# Fitting a nanobody to a DUF4157 domain

The DUF4157 domain-containing protein from Cyanobacteriota presents a surface of mixed chemistry. Hydrophobic side chains lie among glutamates and glutamines on helices and loops, so a partner must cover greasy patches without stranding the polar groups between them.

Target: MPLVRSLRQAGYTVLFAKPPVQGAYGATNARKKMVWLAPITVELGIARQALIHEAVHAAQGCPKGKLTTIGWSYGLLPVVEREMKGVLYRNYPHAKHDVEREAFMMQGHPKAFELIAAALKQRCR

Starting nanobody: QVQLVETGGGLVQPGGSLRLSCAASGFIFSNYIFGWARQVPGKGLEWVSYINLQGKAYYQDSVKGRFTISRDNAKSTVYLQMNSLKPEDTAVYYCATMNGFLVGSRPVYSWGQGTQVTVSS

In silico complex, binder last:
């Protein structure tokens, strides 16, 4: 998968295994340069979306391991925007909304792989 | 916004059949993954069956060959056909769903209220 190659080229170890947080679909440890993708995501048919979510966090965590926004701008359909805002409000502390918004936003972006790969290459040097 | 309503539970004799329905509203049904879980009295919640975005079904071993999960996108409804019911199938059955297009690092499920299934002579 091209996104996995981009992560590895940016210095990440990519594990197709249960993440360290019990029950998680994926995880990114930007300081240790590790990304997990849980095997259950293939069975559920969400592996692409889960990988995109973690790869955005991988790019956000470069170069120093602290997540900072990439700064993408992308117009979502109003119904998708509303649902995403609800997920953020109910499940994430306010301080994390900007970084999480980017990770959710890219799951529906037609050029997600290209944009994430470019961010990894630029930021993870 | 996500609303799930289970119906179809009841009392049935061993060997009997029931069909559970889960009516869904408040979202784009075809973007969601669905499953059934059950709460056996005195035990924890266990997954019974899932149906993914492409309609592929998965089952716990104890129900394979007896239970069938299906989805009807036109009616926004998920079904669990339960055949050859056994007393150990007695539980509250819950429909659960999650968005397959807005995936976080952790599962975020929406749950119905549950429907009681009792298999007894």
């Amino acid at each position: 998968m091209p996104l996995v190659r981009s992560l590895r080229q940016a210095g990440y170890t990519v594990l197709f295994a249960k993440p360290p947080v019990q029950g998680a679909y994926g995880a990114t440890n930007a300081r240790k340069k590790m990304v997990w993708l849980a095997p259950i995501t293939v069975e559920l048919g969400i592996a692409r979306q889960a990988l995109i979510h973690e790869a955005v966090h991988a790019a956000q965590g470069c170069p120093k391991g602290k997540l900072t926004t990439i700064g993408w701008s992308y117009g979502l359909l109003p119904v998708v925007e509303r649902e995403m805002k609800g997920v953020l409000y109910r499940n994430y502390p306010h301080a994390k909304h900007d970084v999480e918004r980017e990770a959710f936003m890219m799951q529906g972006h037609p050029k997600a792989f290209e944009l994430i790969a470019a961010a990894l290459k630029q930021r993870c040097r | 916004q996500v609303q799930l309503v289970e119906t179809g539970g009841g009392l049935v004799q061993p060997g009997g059949s029931l069909r559970l329905s889960c009516a869904a509203s408040g979202f784009i049904f075809s973007n969601y993954i669905f499953g059934w879980a059950r709460q056996v009295p005195g035990k924890g919640l266990e997954w019974v069956s899932y149906i993914n975005l492409q309609g592929k079904a998965y089952y716990q071993d104890s129900v394979k060959g007896r239970f069938t999960i299906s989805r009807d996108n036109a009616k926004s409804t998920v079904y669990l056909q339960m055949n050859s019911l056994k007393p150990e199938d007695t539980a509250v059955y819950y429909c659960a769903t999650m968005n397959g297009f807005l995936v976080g690092s952790r599962p975020v499920y929406s749950w119905g209220q549950g429907t009681q299934v009792t298999v007894s002579s």

Both chains are numbered sequentially, without an antibody numbering scheme. All structures and binding effects here are computed, and none has been tested experimentally. Each mutant is made from, and compared with, the best design so far.

## The hydrophobic patch and its acidic rim

V103H is predicted to destabilize the complex severely. The binder's Val103, in CDR3, nestles against the target's Tyr25, Ile46, Gln49 and Ala50, while its backbone hydrogen-bonds to His53 and Gln107. The mutant has no reliable modeled placement, suggesting that a larger, polar ring fits poorly here.

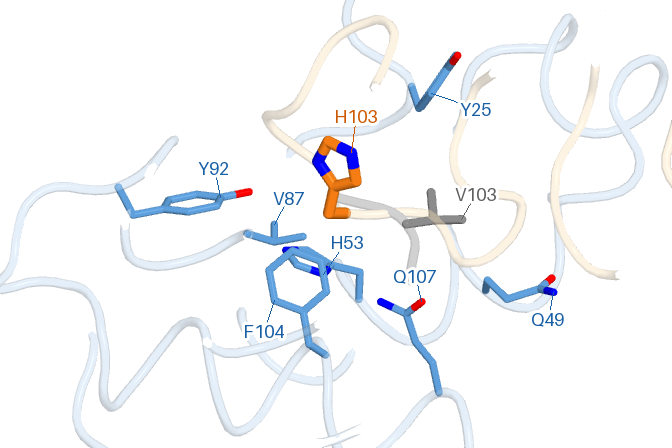
V103H overlaid on the earlier pose near target Tyr25, Gln49 and His53, with the old side chain gray, the new one orange and target residues blue. Each close-up shows one of several predicted models, with close polar atoms joined by dashes; the text counts only contacts that most of the models share.

I33W, in CDR1, is expected to hurt badly. Isoleucine and tryptophan both rest on the target's Leu44, so the contacts leave the loss unexplained.

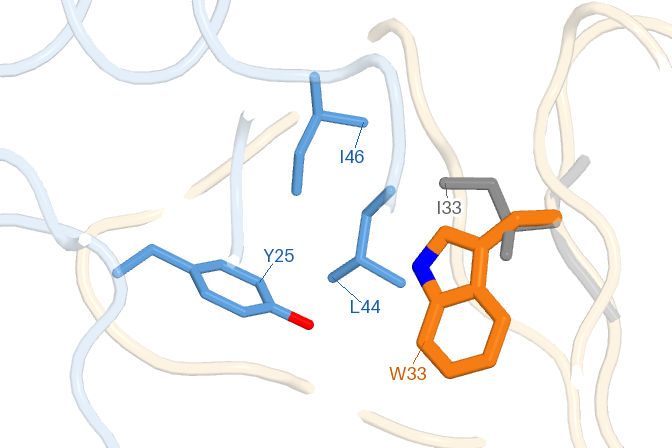
I33W beside target Tyr25, Leu44 and Ile46.

Y58D comes out behind in the prediction. The CDR2 tyrosine lies against the target's Glu43, and aspartate replaces that packing with a nearby negative charge, which probably repels the glutamate.

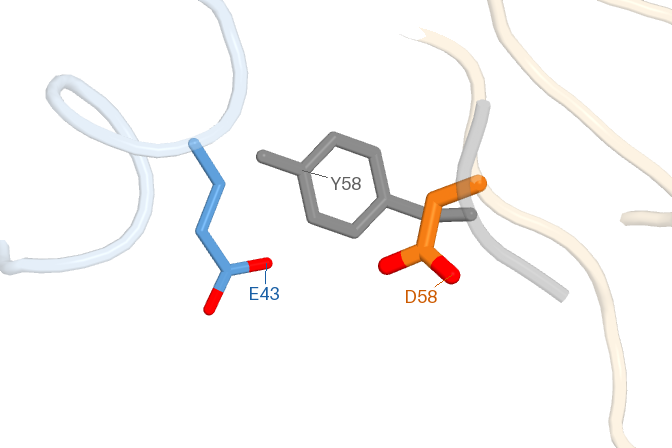
Y58D beside target Glu43.

## CDR3 and the target loop it follows

G100N+V103I is predicted to diminish binding sharply. The binder's Gly100 makes a backbone hydrogen bond to the target's Gln49, close to where Val103 packs. With both enlarged, no dependable pose emerges, and either swap could be responsible.

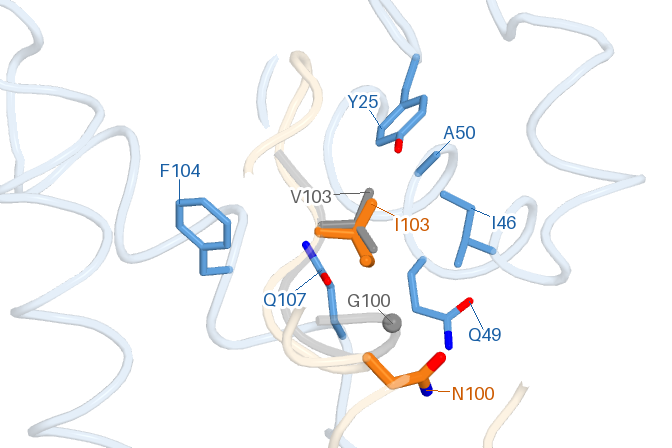
G100N+V103I near target Ile46, Gln49 and Ala50.

S105N+R106H is expected to hurt. The binder's Ser105 pairs its backbone with the target's Tyr25 and Gly26 and hydrogen-bonds to Glu54. Asparagine keeps the Tyr25 pairing but trades the others for bonds to Tyr92. Histidine packs on the target's Val21 and Ala24, which arginine only grazes. These gains apparently fall short of the losses, which include the bond from binder Tyr32 to target Glu83.

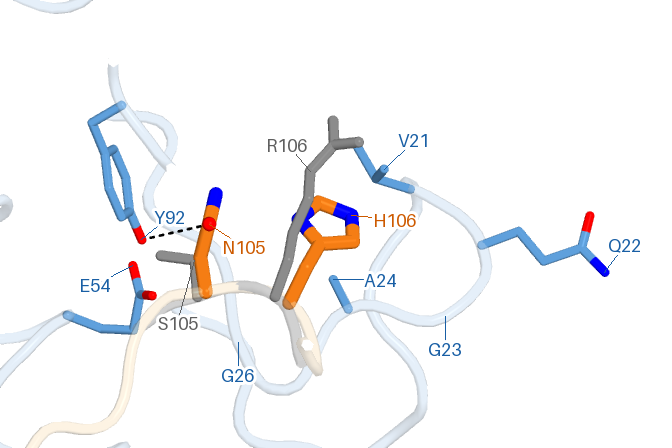
S105N+R106H near target Val21, Ala24, Glu54 and Tyr92.

Y58H+G104L+S105V falls far behind in the prediction. It alters the ring against the target's Glu43, enlarges a glycine skimming Tyr25 and His53, and removes the hydroxyl facing Glu54. The model cannot place this mutant with confidence, and no single swap can be blamed.

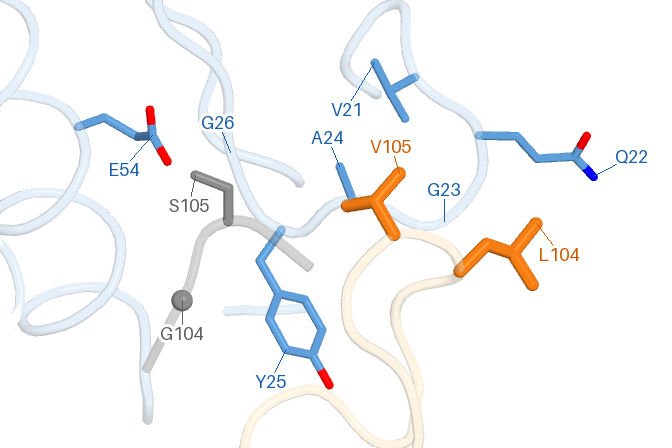
G104L and S105V overlaid on the earlier pose near target Tyr25, Gly26 and Glu54.

P107F is predicted to destabilize the complex greatly. The binder's proline sits on the target's Gly23 and Tyr25, whereas phenylalanine yields no trustworthy pose. Proline's compact, rigid ring may help shape CDR3.

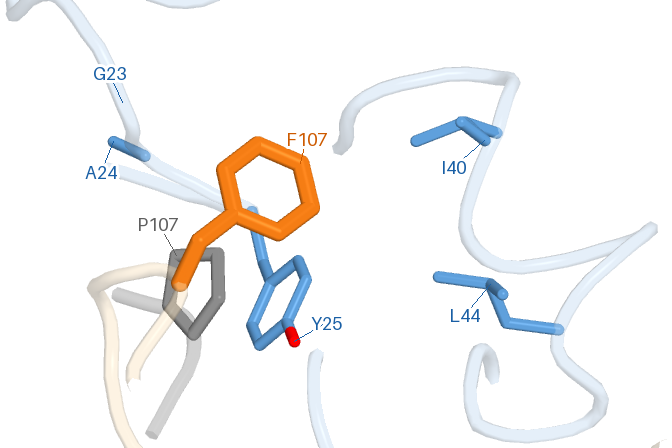
P107F near target Gly23, Ala24 and Tyr25.

## The helical face and its polar neighbors

N31Y+Y58F is predicted to boost binding and becomes the best design so far. In CDR1, Asn31 has no steady partner, while tyrosine reaches the target's Glu83. Phe58 preserves the packing on Glu43, and the binder's Phe101 gains contact with target Val80. Broader packing plausibly helps, though neither swap is tested alone.

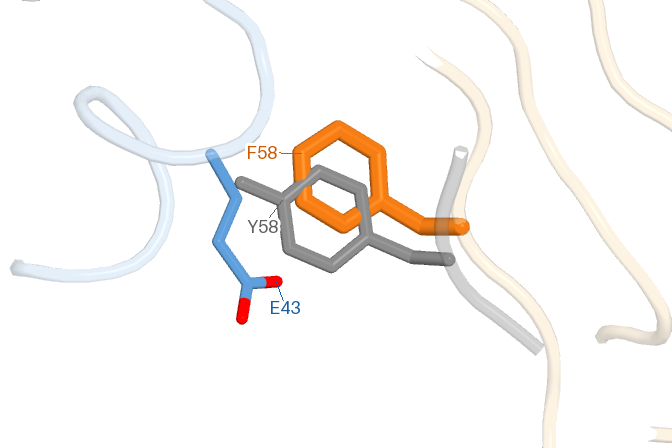
Y58F beside target Glu43.

S105G+Y109A is expected to hurt considerably. Glycine retains the backbone pairing with the target's Tyr25 and Gly26 but loses the bond to Glu54. Alanine gives up what is by now a faint touch on Tyr25. The missing serine hydroxyl is a reasonable suspect, although the binder's Tyr109 may also support the loop.

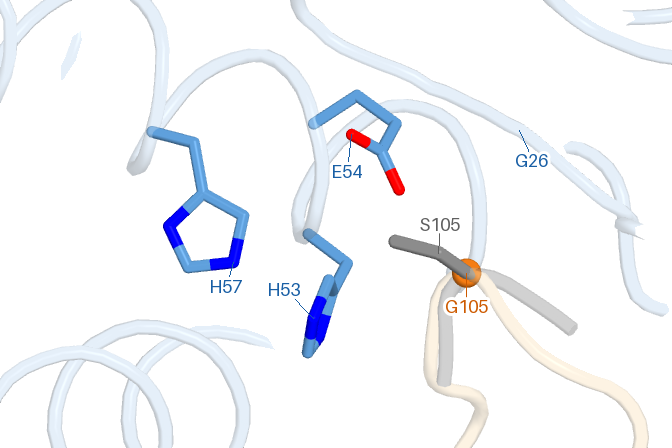
S105G near target Gly26, His53 and Glu54.

I28V+Y50N+G100Y comes out ahead in the prediction, and all three swaps carry forward. Val28 in CDR1 keeps isoleucine's contact with the target's Val79. Asn50 in CDR2 bonds to the backbone of target Glu43, replacing tyrosine's bond and packing on that residue, and still touches Leu44. Tyr100 keeps glycine's backbone bond to target Gln49 and adds side-chain bonding and packing there. Meanwhile, binder Tyr31 shifts from Glu83 to Leu77 and Val79, and framework Trp47 meets Leu44 as Ile33 leaves it. The credit cannot be divided.

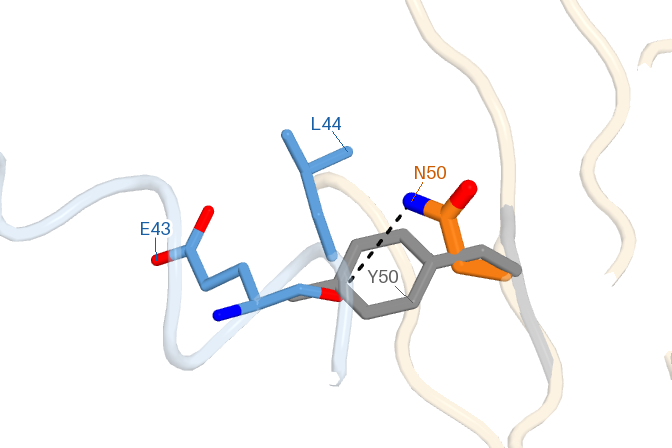
Y50N beside target Glu43 and Leu44, with the old binder overlaid on the new pose.

With N99K, predicted binding diminishes steeply. The binder's Asn99, in CDR3, hydrogen-bonds to the target's Glu83. Lysine offers a complementary charge, yet the mutant finds no convincing pose, perhaps because the site needs a short donor.

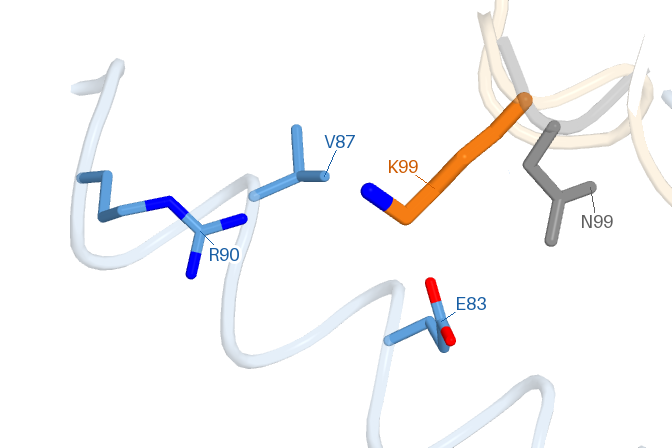
N99K near target Glu83, Val87 and Arg90.

Q54N+Y100G is predicted to destabilize the complex markedly. Binder position 54, in CDR2, has no steady target contact before or after. Glycine at 100 keeps only the backbone bond to the target's Gln49, so losing the tyrosine side chain is the likelier cause.

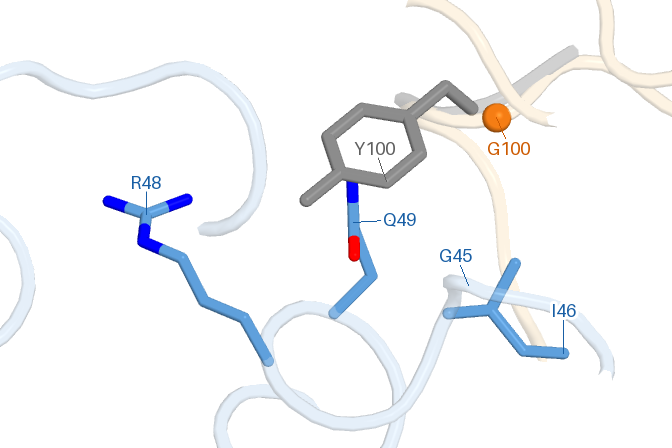
Y100G near target Ile46, Arg48 and Gln49.

## The flanks of CDR3

V108K is expected to help and joins the best design so far. The binder's valine has no steady contact at this stage, and lysine merely brushes the target's Asn91. So little contact does not explain the gain, though lysine generally suits solvent exposure better.

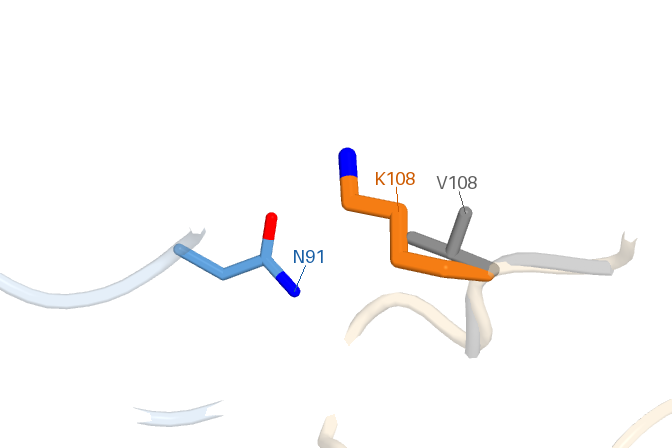
V108K beside target Asn91.

Y100F+S105R+P107R comes out far behind in the prediction. The new arginines form salt bridges, Arg105 with the target's Glu54 and Arg107 with Glu83. However, the backbone pairing with target Tyr25 and Gly26 disappears, as does proline's packing on Tyr25 and Ile46. Phe100 still packs on Gln49 but loses the side-chain hydrogen bond. Charge pairing seems unable to repay the lost fit.

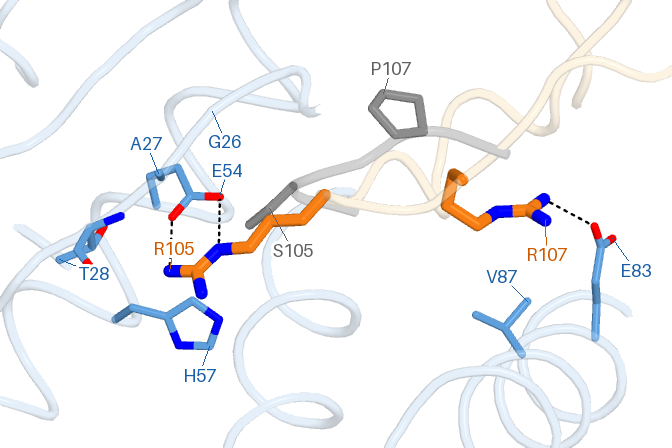
S105R and P107R near target Gly26, Glu54, Glu83 and Val87.

For N50Y+M98G+Y100G, a large drop in binding is predicted. The restored Tyr50 fails to engage the target's Glu43 and Leu44, Gly98 gives up methionine's packing on Ile46, and Gly100 again holds Gln49 by backbone alone. Each loss may contribute.

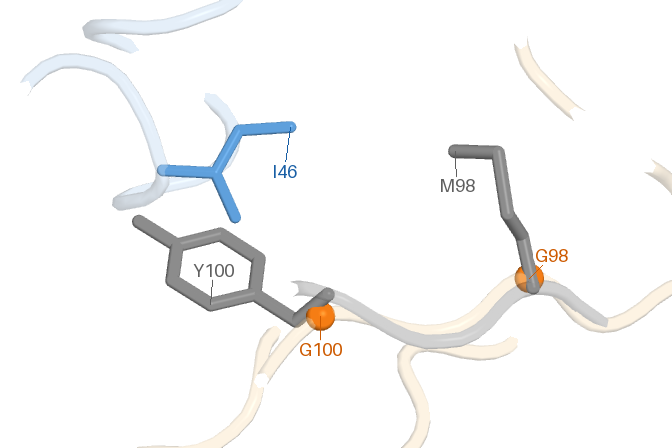
M98G and Y100G near target Ile46, with the old binder overlaid on the new pose.

Y100R is expected to hurt greatly. Arginine only skims the target's Gln49 and Gln107, losing tyrosine's packing and hydrogen bonds. This lone swap supports the inference that the binder's Tyr100 matters in its own right.

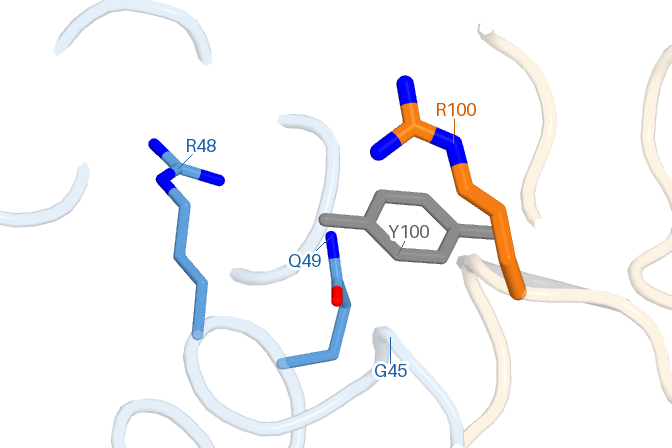
Y100R near target Gly45, Arg48 and Gln49.

Y31F+S105F+R106T is predicted to destabilize the complex substantially. Phe31 keeps the target's Val80 and exchanges Val79 for Leu77. Phe105 gains packing on Val21, Ala24 and Tyr92 but loses the bonds to Gly26 and Glu54. Thr106 only grazes Gly23, where arginine by now packs on Gly23 and Ala24. Added hydrophobic contact apparently cannot offset these losses.

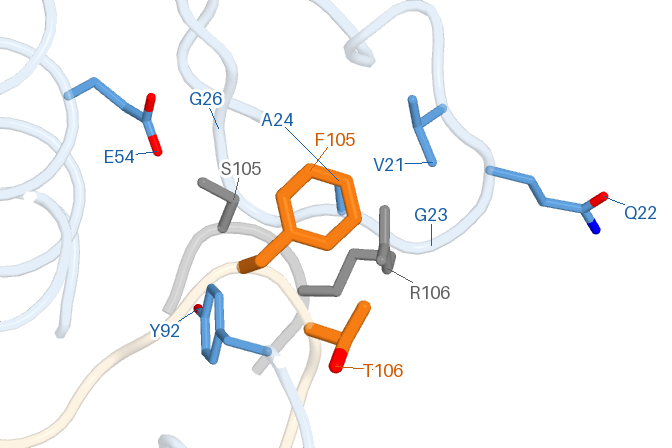
S105F and R106T near target Val21, Ala24, Glu54 and Tyr92.

## What the target asks of a binder

The best design overall carries I28V+N31Y+Y50N+Y58F+G100Y+V108K. It comes out far ahead of the starting nanobody in the prediction, with a confidently modeled interface.

Final nanobody: QVQLVETGGGLVQPGGSLRLSCAASGFVFSYYIFGWARQVPGKGLEWVSNINLQGKAFYQDSVKGRFTISRDNAKSTVYLQMNSLKPEDTAVYYCATMNYFLVGSRPKYSWGQGTQVTVSS

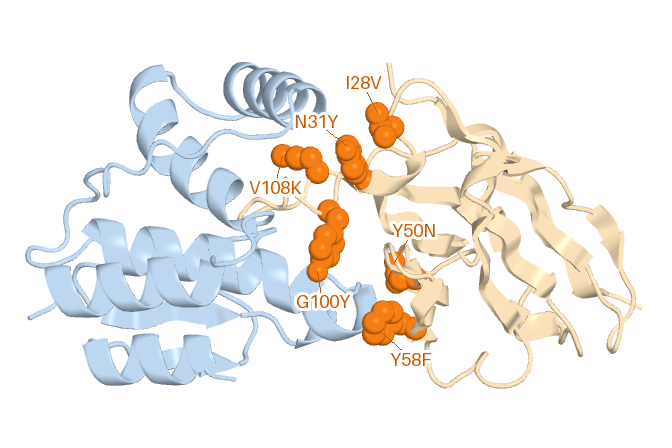
The final complex, with the target pale blue, the binder pale orange and side chains that differ from the start as orange spheres.

The predictions favor a closely fitted CDR3. Compact Val103 packs against the target's Ile46, Gln49 and Ala50, and Pro107 against Tyr25 and Ile46, while the binder's Met98 and Leu102 extend the nonpolar contact. Short polar side chains face the glutamates, with binder Asn99 at target Glu83 and binder Ser105 at target Glu54. Ser105 also pairs backbones with the target loop, although it is never swapped alone. Binder position 100 favors tyrosine, which both packs on and bonds to the target's Gln49.

Around this core, the modeled preference is for the binder's Val28 and Tyr31 against target Val79, its Trp47 and Asn50 against Leu44, and an uncharged aromatic at 58 against Glu43. Lysine is favored at the peripheral binder position 108.

The predictions argue against an acid beside the target's Glu43, bulky rings at binder positions 33, 103 and 107, and long cationic side chains at 99 or 100. Here, a nearby glutamate is not reason enough to give up a short hydrogen-bonding side chain for a positive charge.